Interviewer: A phenylalanine lies on a strand amid this site on dihydrolipoamide dehydrogenase, with both greasy and charged neighbours. The target sequence is: MKISIGFFRCVPSVIYTHPEVAWVGKTEEDLKAENVSYKIGSFPFMANSRAKTVNDSEGFVKILSDSETDKILGVHIIGPIAGEMIAEGVLAMEYGATAEDVARVCHAHPTMSEAFKEAAGSAAFGKPINF

The 66-residue minibinder starts as: GPSRARIVIERYPGADQARVSFLVVDEDTGEESPYSKPREIPAAEVAFRVAAYRKADFDVEVRDHQ

This is the structural model for those sequences.
């Protein structure tokens, strides 16, 4: 008998307002309280081609990564399909991905998920915070 | 400079609607842009929206106009 055990370390939350709200992992407040040095990347859906095309471009993707390892520590999304997009963040974090790992993965164009890729790139190559 | 997300909720005296805007703020200059088209919400929903956005770790500012 094959027993499937899911990962329970990265449990997302979703609030179905318009735009939707979804998040997983640590907040900036959490990281500051833990004295963790982190990088932050964000990307507005206003700059995303697909979101603009469907006229639903409110919100952002925000990604927090460790300054030393670049591992993703938190993913925070306000946007038209945030509840669907948060699964990429959950998967990345459960497998220990860096922000650069996500930024280097091909994301189809035009998709709202390109905003996730752009936010990851901004985190990977951004300046440390809380140093 | 680095950009940060900011959510601004604007309330107006006597109005039953508030406005929600999603902004990018340049941390070096403080310049807020681009402005999204504001979304109107019932004024009674402001507290819920503030709590939701803060739980998702976003900077939320409530601005009361005169």
């Amino acid at each position: 008998m094959k027993i499937s055990i899911g990962f329970f370390r990265c449990v997302p939350s979703v609030i179905y307002t318009h735009p939707e709200v979804a998040w997983v992992g640590k907040t900036e407040e959490d990281l500051k309280a833990e004295n963790v040095s982190y990088k932050i990347g964000s990307f507005p859906f206003m700059a995303n081609s697909r979101a603009k095309t469907v006229n639903d471009s409110e919100g952002f993707v925000k990604i927090l990564s460790d300054s030393e390892t670049d591992k993703i520590l938190g993913v925070h999304i306000i946007g038209p399909i945030a509840g669907e997009m948060i699964a990429e963040g959950v998967l990345a974090m459960e497998y220990g991905a860096t922000a650069e790992d996500v930024a280097r993965v091909c994301h189809a164009h035009p998709t709202m998920s390109e905003a996730f890729k752009e936010a990851a790139g901004s985190a990977a190559f951004g300046k440390p915070i809380n140093f | 400079g680095p950009s940060r997300a900011r959510i601004v909720i604007e309330r107006y005296p006597g109005a039953d609607q508030a406005r929600v805007s999603f902004l990018v703020v340049d941390e070096d200059t403080g310049e807020e842009s681009p402005y999204s088209k504001p979304r109107e919400i019932p004024a009674a929903e402001v507290a819920f929206r503030v709590a939701a956005y803060r739980k998702a770790d976003f900077d939320v500012e409530v601005r009361d106009h005169q």

How do they meet?

Designer: The binder's strands and a loop cover that residue, target Phe60, while its helix lies along target Ile15, Thr17 and Trp23. All structures and binding outcomes here come from computation, not measurement. Each candidate is compared with the reference, the best design so far.

Interviewer: What does Asp57→Thr do, in the loop after the binder's helix?

Designer: Predicted affinity falls sharply. Asp57 forms a salt bridge with target Lys62, hydrogen-bonds to the backbone of Glu28, and rests against Thr27 and His76. Threonine yields no reliable pose, so losing that charged anchor is only the likely cause.

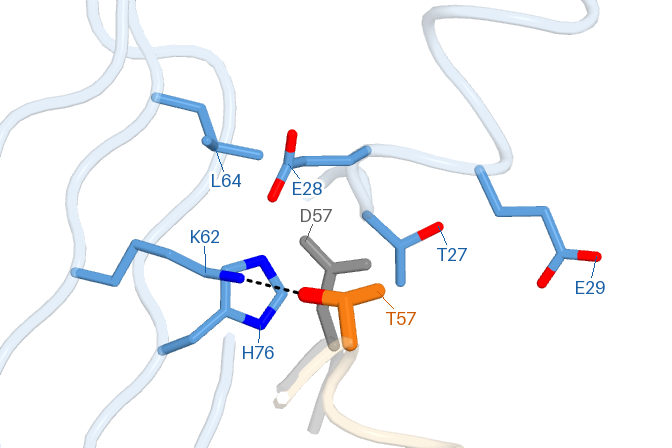
Asp57→Thr, old side chain gray and new orange, with target residues including Glu28 and Lys62 in blue. These views use one predicted model apiece and draw its polar contacts as dashes; the description keeps to bonds found in a majority of the models.

Interviewer: And Arg39→Val, on the binder's fourth strand?

Designer: Predicted affinity is essentially unchanged, and the reference stays. Arginine hydrogen-bonds to target His18 and pairs with Glu58, whereas valine merely touches Glu58. Those polar links apparently bring little net gain.

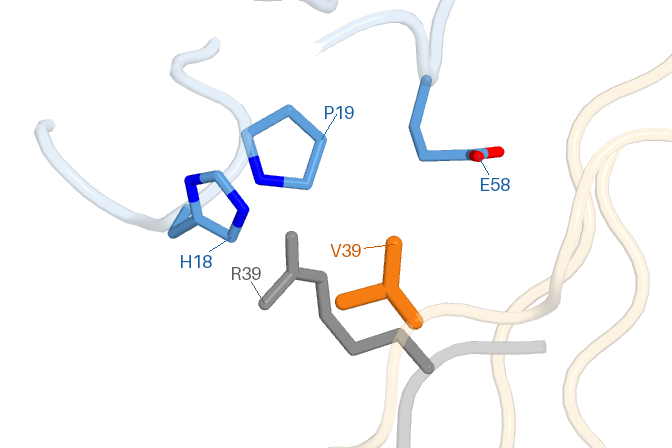
Arg39→Val beside target His18, Pro19 and Glu58.

Interviewer: What about Phe58→Asp, in the binder's loop?

Designer: Computed binding goes down. The ring nestles among target Phe60, Lys62, His76, Ile77 and Ile78. Aspartate gives up that packing and brings its charge near the similarly negative Glu28, and the binder shifts. This patch seems to need a hydrophobic group.

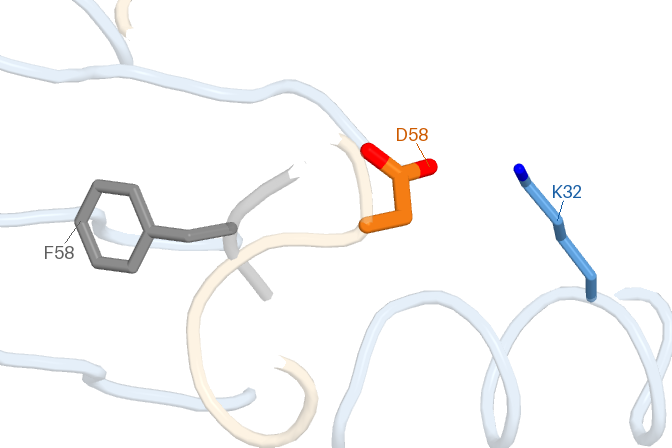
Phe58→Asp with target Lys32, the old binder overlaid on the new pose.

Interviewer: How does Ile7→Val on the first strand fare with Tyr35→Val in a loop?

Designer: This is a better predicted binder and becomes the reference. Tyr35 only grazes target Met46, while Val35 settles against Pro44, Met46 and Phe60, and binder Ser36 gains contact with target Glu58. Position 7 stays peripheral. A snugger hydrophobic fit is plausible, though neither swap is isolated.

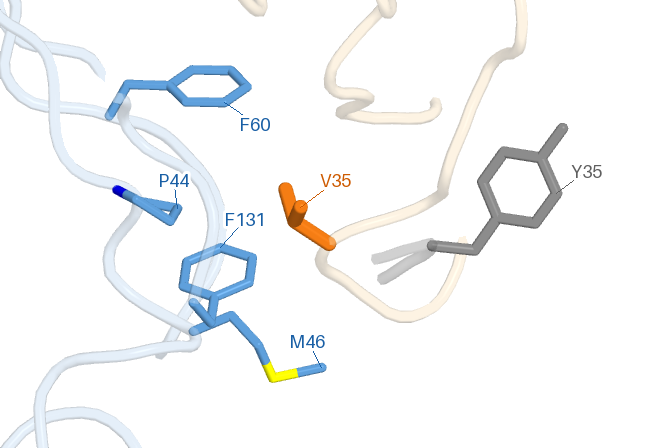
Tyr35→Val with target Pro44, Met46, Phe60 and Phe131.

Interviewer: And Ala5→Asp, on the first strand?

Designer: Predicted affinity rises, and the swap is carried forward. Aspartate keeps alanine's contact with target Phe60 and adds a hydrogen bond to Ser42, whose hydroxyl suits a carboxylate. That bond probably explains the gain.

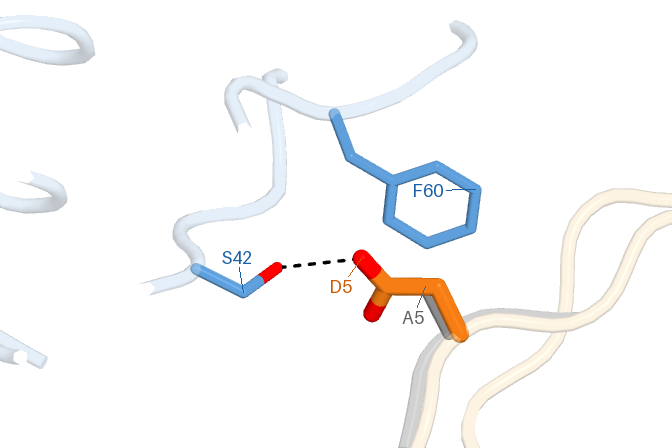
Ala5→Asp beside target Ser42 and Phe60.

Interviewer: Suppose Asp5→Tyr comes with Asp57→Asn?

Designer: The predicted effect is strongly negative. No dependable pose emerges. Both the carboxylate facing target Ser42 and the one pairing with Lys62 are gone, and either loss could matter. Asparagine keeps aspartate's shape but lacks its charge.

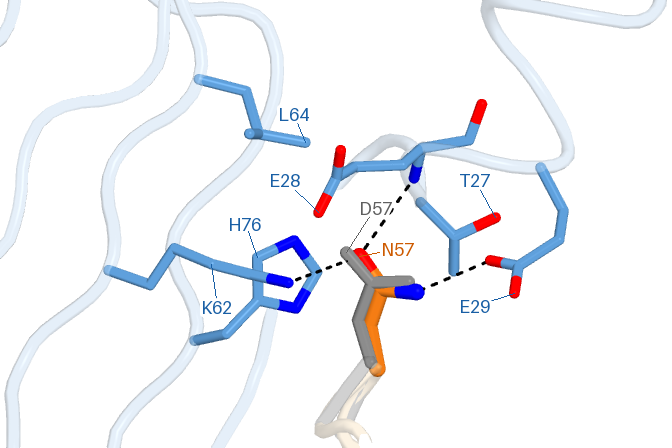
Asp57→Asn with target Thr27, Glu28, Lys62 and His76.

Interviewer: What of Val24→Lys, on the second strand, with Asp57→Tyr?

Designer: Predicted affinity decreases greatly. Val24 only skims target Phe60, and lysine gains a hydrogen bond to Ser42. Tyr57 lies against target Trp23, Thr27 and His76 and keeps the backbone bond to Lys62, but loses the salt bridge and the bond to Glu28. Those losses may outweigh the additions.

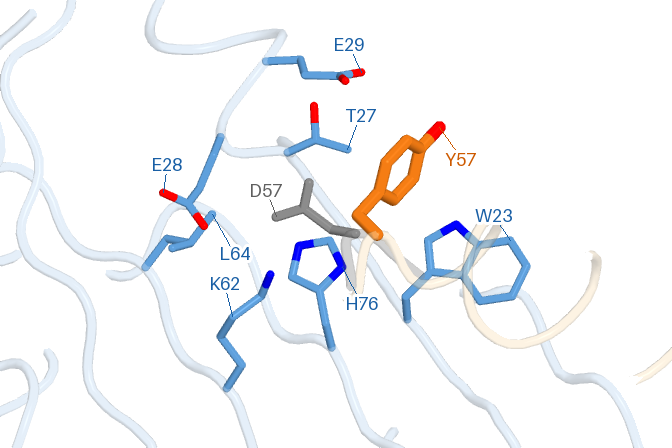
Asp57→Tyr with target Trp23, Thr27, Lys62 and His76.

Interviewer: Take Arg4→Val on the first strand, plus Val35→Met, Asp57→His and Phe58→Trp.

Designer: That candidate is a much poorer predicted binder, with no trustworthy placement. It removes the side chains that form salt bridges with target Glu28 and Lys62, and enlarges those resting on Phe60. Their effects cannot be separated.

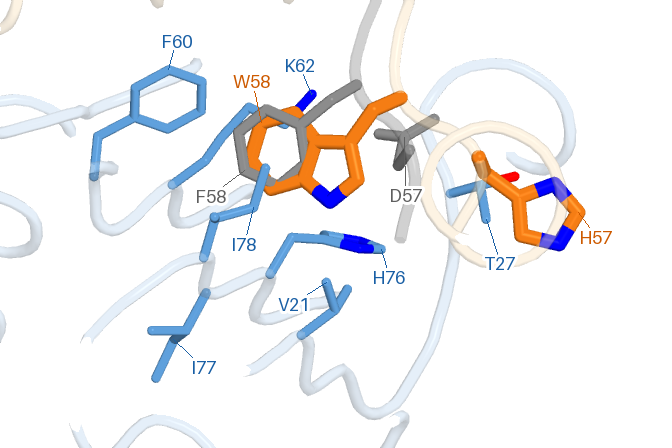
Phe58→Trp and Asp57→His with target Phe60, Lys62, His76 and Ile78.

Interviewer: How about Gln17→Glu and Val24→Ile on the second strand, Val35→Pro, and Arg49→Asn in the helix?

Designer: Predicted affinity falls. Proline loses valine's packing against target Pro44 and Phe60. Asn49 still meets target Thr17 but lacks arginine's hydrogen bond to the His18 backbone. Binder positions 17 and 24 make little or no contact either way, so the other swaps are likelier causes.

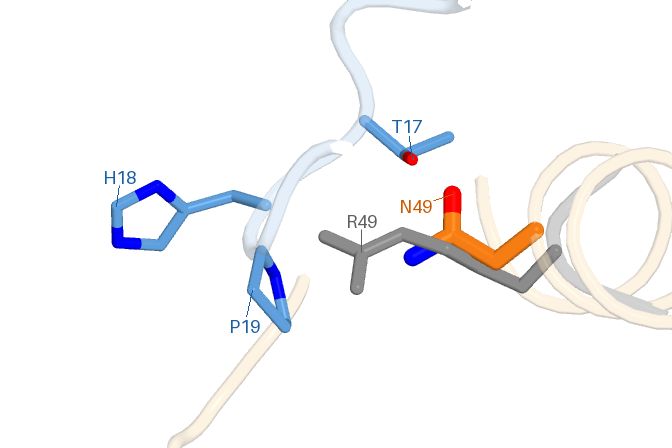
Arg49→Asn beside target Thr17, His18 and Pro19.

Interviewer: And Arg4→Asp with Arg39→Met?

Designer: The predicted effect is negative. Asp4 loses the salt bridge to target Glu28, while Met39 touches target His18, Pro19 and Glu58 without arginine's polar bonds. Since valine is tolerated at binder position 39, suspicion leans toward position 4.

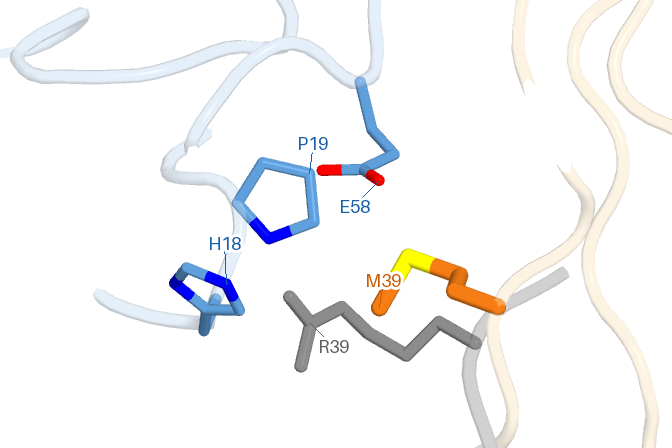
Arg39→Met with target His18, Pro19 and Glu58.

Interviewer: What happens with the loop swaps Ser36→Val and Asp57→Glu?

Designer: Computed binding goes down steeply, and the pose is uncertain. Glutamate keeps the charge, but its extra length may spoil the fit between target Glu28 and Lys62. Replacing Ser36, which touches target Glu58, could also contribute.

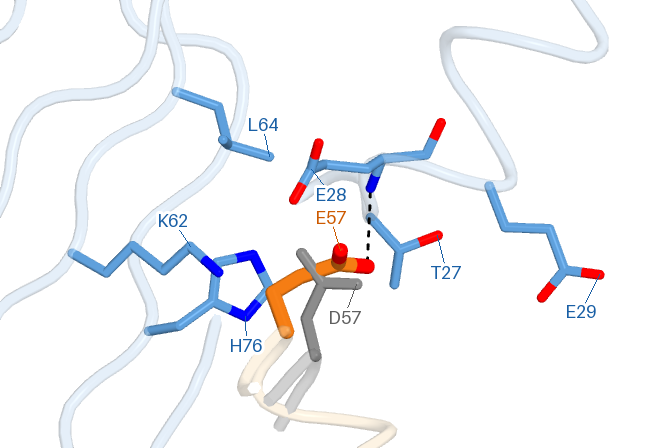
Asp57→Glu with target Thr27, Glu28, Lys62 and His76.

Interviewer: Consider Asp5→Asn and Val35→Tyr, with Leu23→Met and Glu61→Arg on the second and fifth strands.

Designer: Predicted affinity decreases markedly. Asn5 stays against target Phe60 but loses the Ser42 hydrogen bond, and Tyr35 still covers target Pro44 and Phe60. Binder position 23 remains marginal, and 61 has no lasting contact. The missing bond may contribute, but the contacts hardly explain so large a drop.

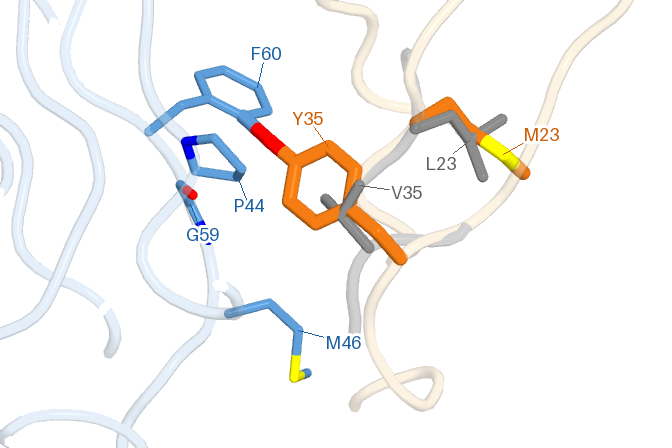
Val35→Tyr and Leu23→Met with target Pro44, Met46, Gly59 and Phe60.

Interviewer: What does Arg49→Asn do alone?

Designer: It makes a poorer predicted binder. Binder positions 49 and 39 both lose hydrogen bonds to the backbone of target His18. Binder Tyr53 picks up such a bond, apparently without fully compensating.

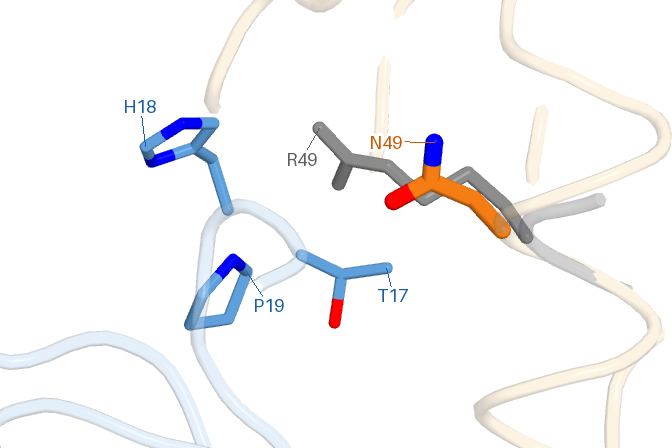
Arg49→Asn with target Thr17, His18 and Pro19.

Interviewer: And Phe48→Trp with Arg49→Pro, both in the helix?

Designer: Predicted affinity falls a long way. Trp48 retains phenylalanine's contacts with target Ile15 and Thr17, but Pro49 loses hold of target Thr17 and His18, and binder Arg39 drops a bond to that histidine. Proline lacks a backbone amide hydrogen and may also strain the helix.

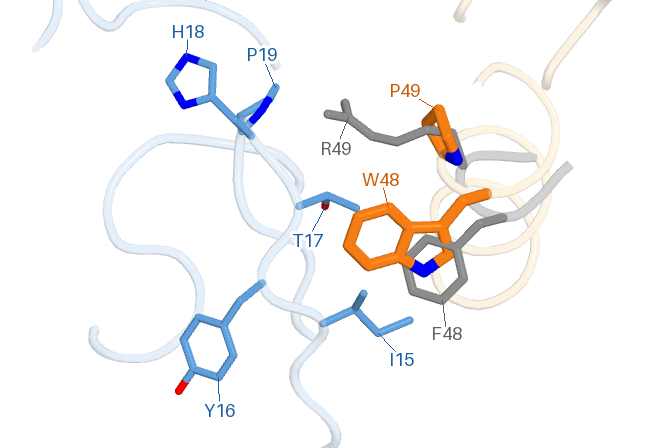
Phe48→Trp and Arg49→Pro along target Ile15 through Pro19.

Interviewer: What about Asp5→Tyr by itself?

Designer: The predicted effect is heavily negative. Tyrosine spreads over target Ser42, Pro44 and Phe60 but makes no hydrogen bond to Ser42. Broader contact seems a poor substitute for a small, well-placed acceptor.

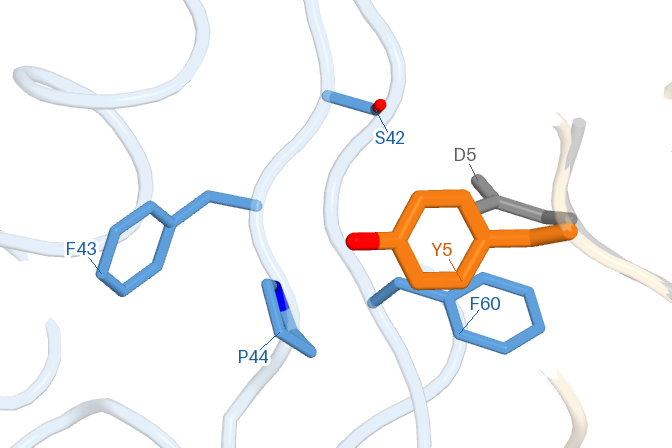
Asp5→Tyr with target Ser42, Phe43, Pro44 and Phe60.

Interviewer: How do the strand swaps Ser3→Arg, Val20→Leu and Leu23→Met fare alongside Arg49→Asn?

Designer: Predicted affinity increases, making this the reference. Leu20 newly brushes target His18 and Pro19, Met23 just grazes target Phe60, and Arg3 has no stable contact. Asn49 gives up the bond to the target's His18 backbone, while binder Tyr53 gains one and binder Ala56 reaches target Val21. Since Arg49→Asn is unfavorable alone, its companions presumably supply the gain, though the contacts don't clearly show how.

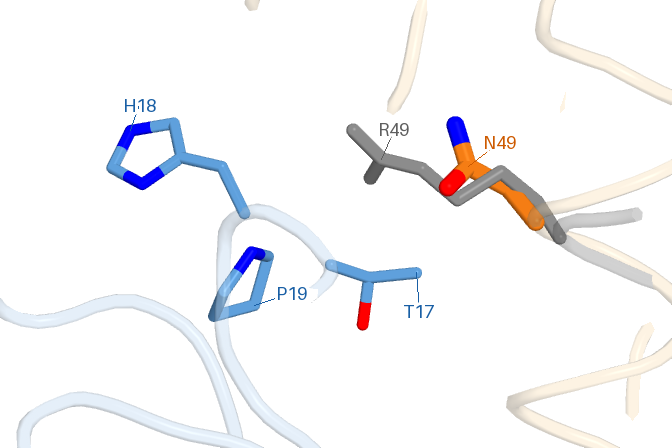
Arg49→Asn near target Thr17, His18 and Pro19.

Interviewer: Which design is best overall?

Designer: That one, a far better predicted binder than the start. It carries Ser3→Arg, Ala5→Asp, Ile7→Val, Val20→Leu, Leu23→Met, Tyr35→Val and Arg49→Asn, and reads: GPRRDRVVIERYPGADQARLSFMVVDEDTGEESPVSKPREIPAAEVAFNVAAYRKADFDVEVRDHQ

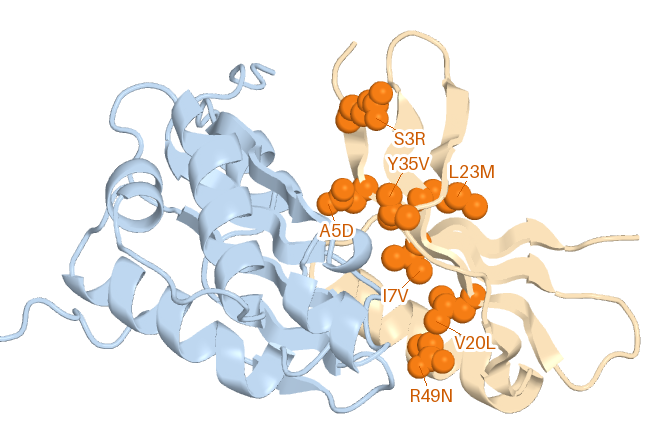
The final complex, target pale blue and binder pale orange, with changed side chains as orange spheres.

Interviewer: So what does this target want from a binder?

Designer: The predictions favor a loop with Asp57 against target Lys62 and the Glu28 backbone, followed by aromatic Phe58 on the patch around target Phe60 and Ile78. They also favor Asp5 reaching target Ser42 and, less certainly, compact Val35 beside target Pro44 and positive Arg4 near target Glu28. Binder Phe22, Phe48 and Tyr53 provide further aromatic packing, though none is tested alone, while position 39 tolerates valine. The predictions argue against replacing Asp57, even conservatively, though only threonine is tested alone. They also discourage aspartate at 58, a bulky ring at 5 and, probably, proline within the helix.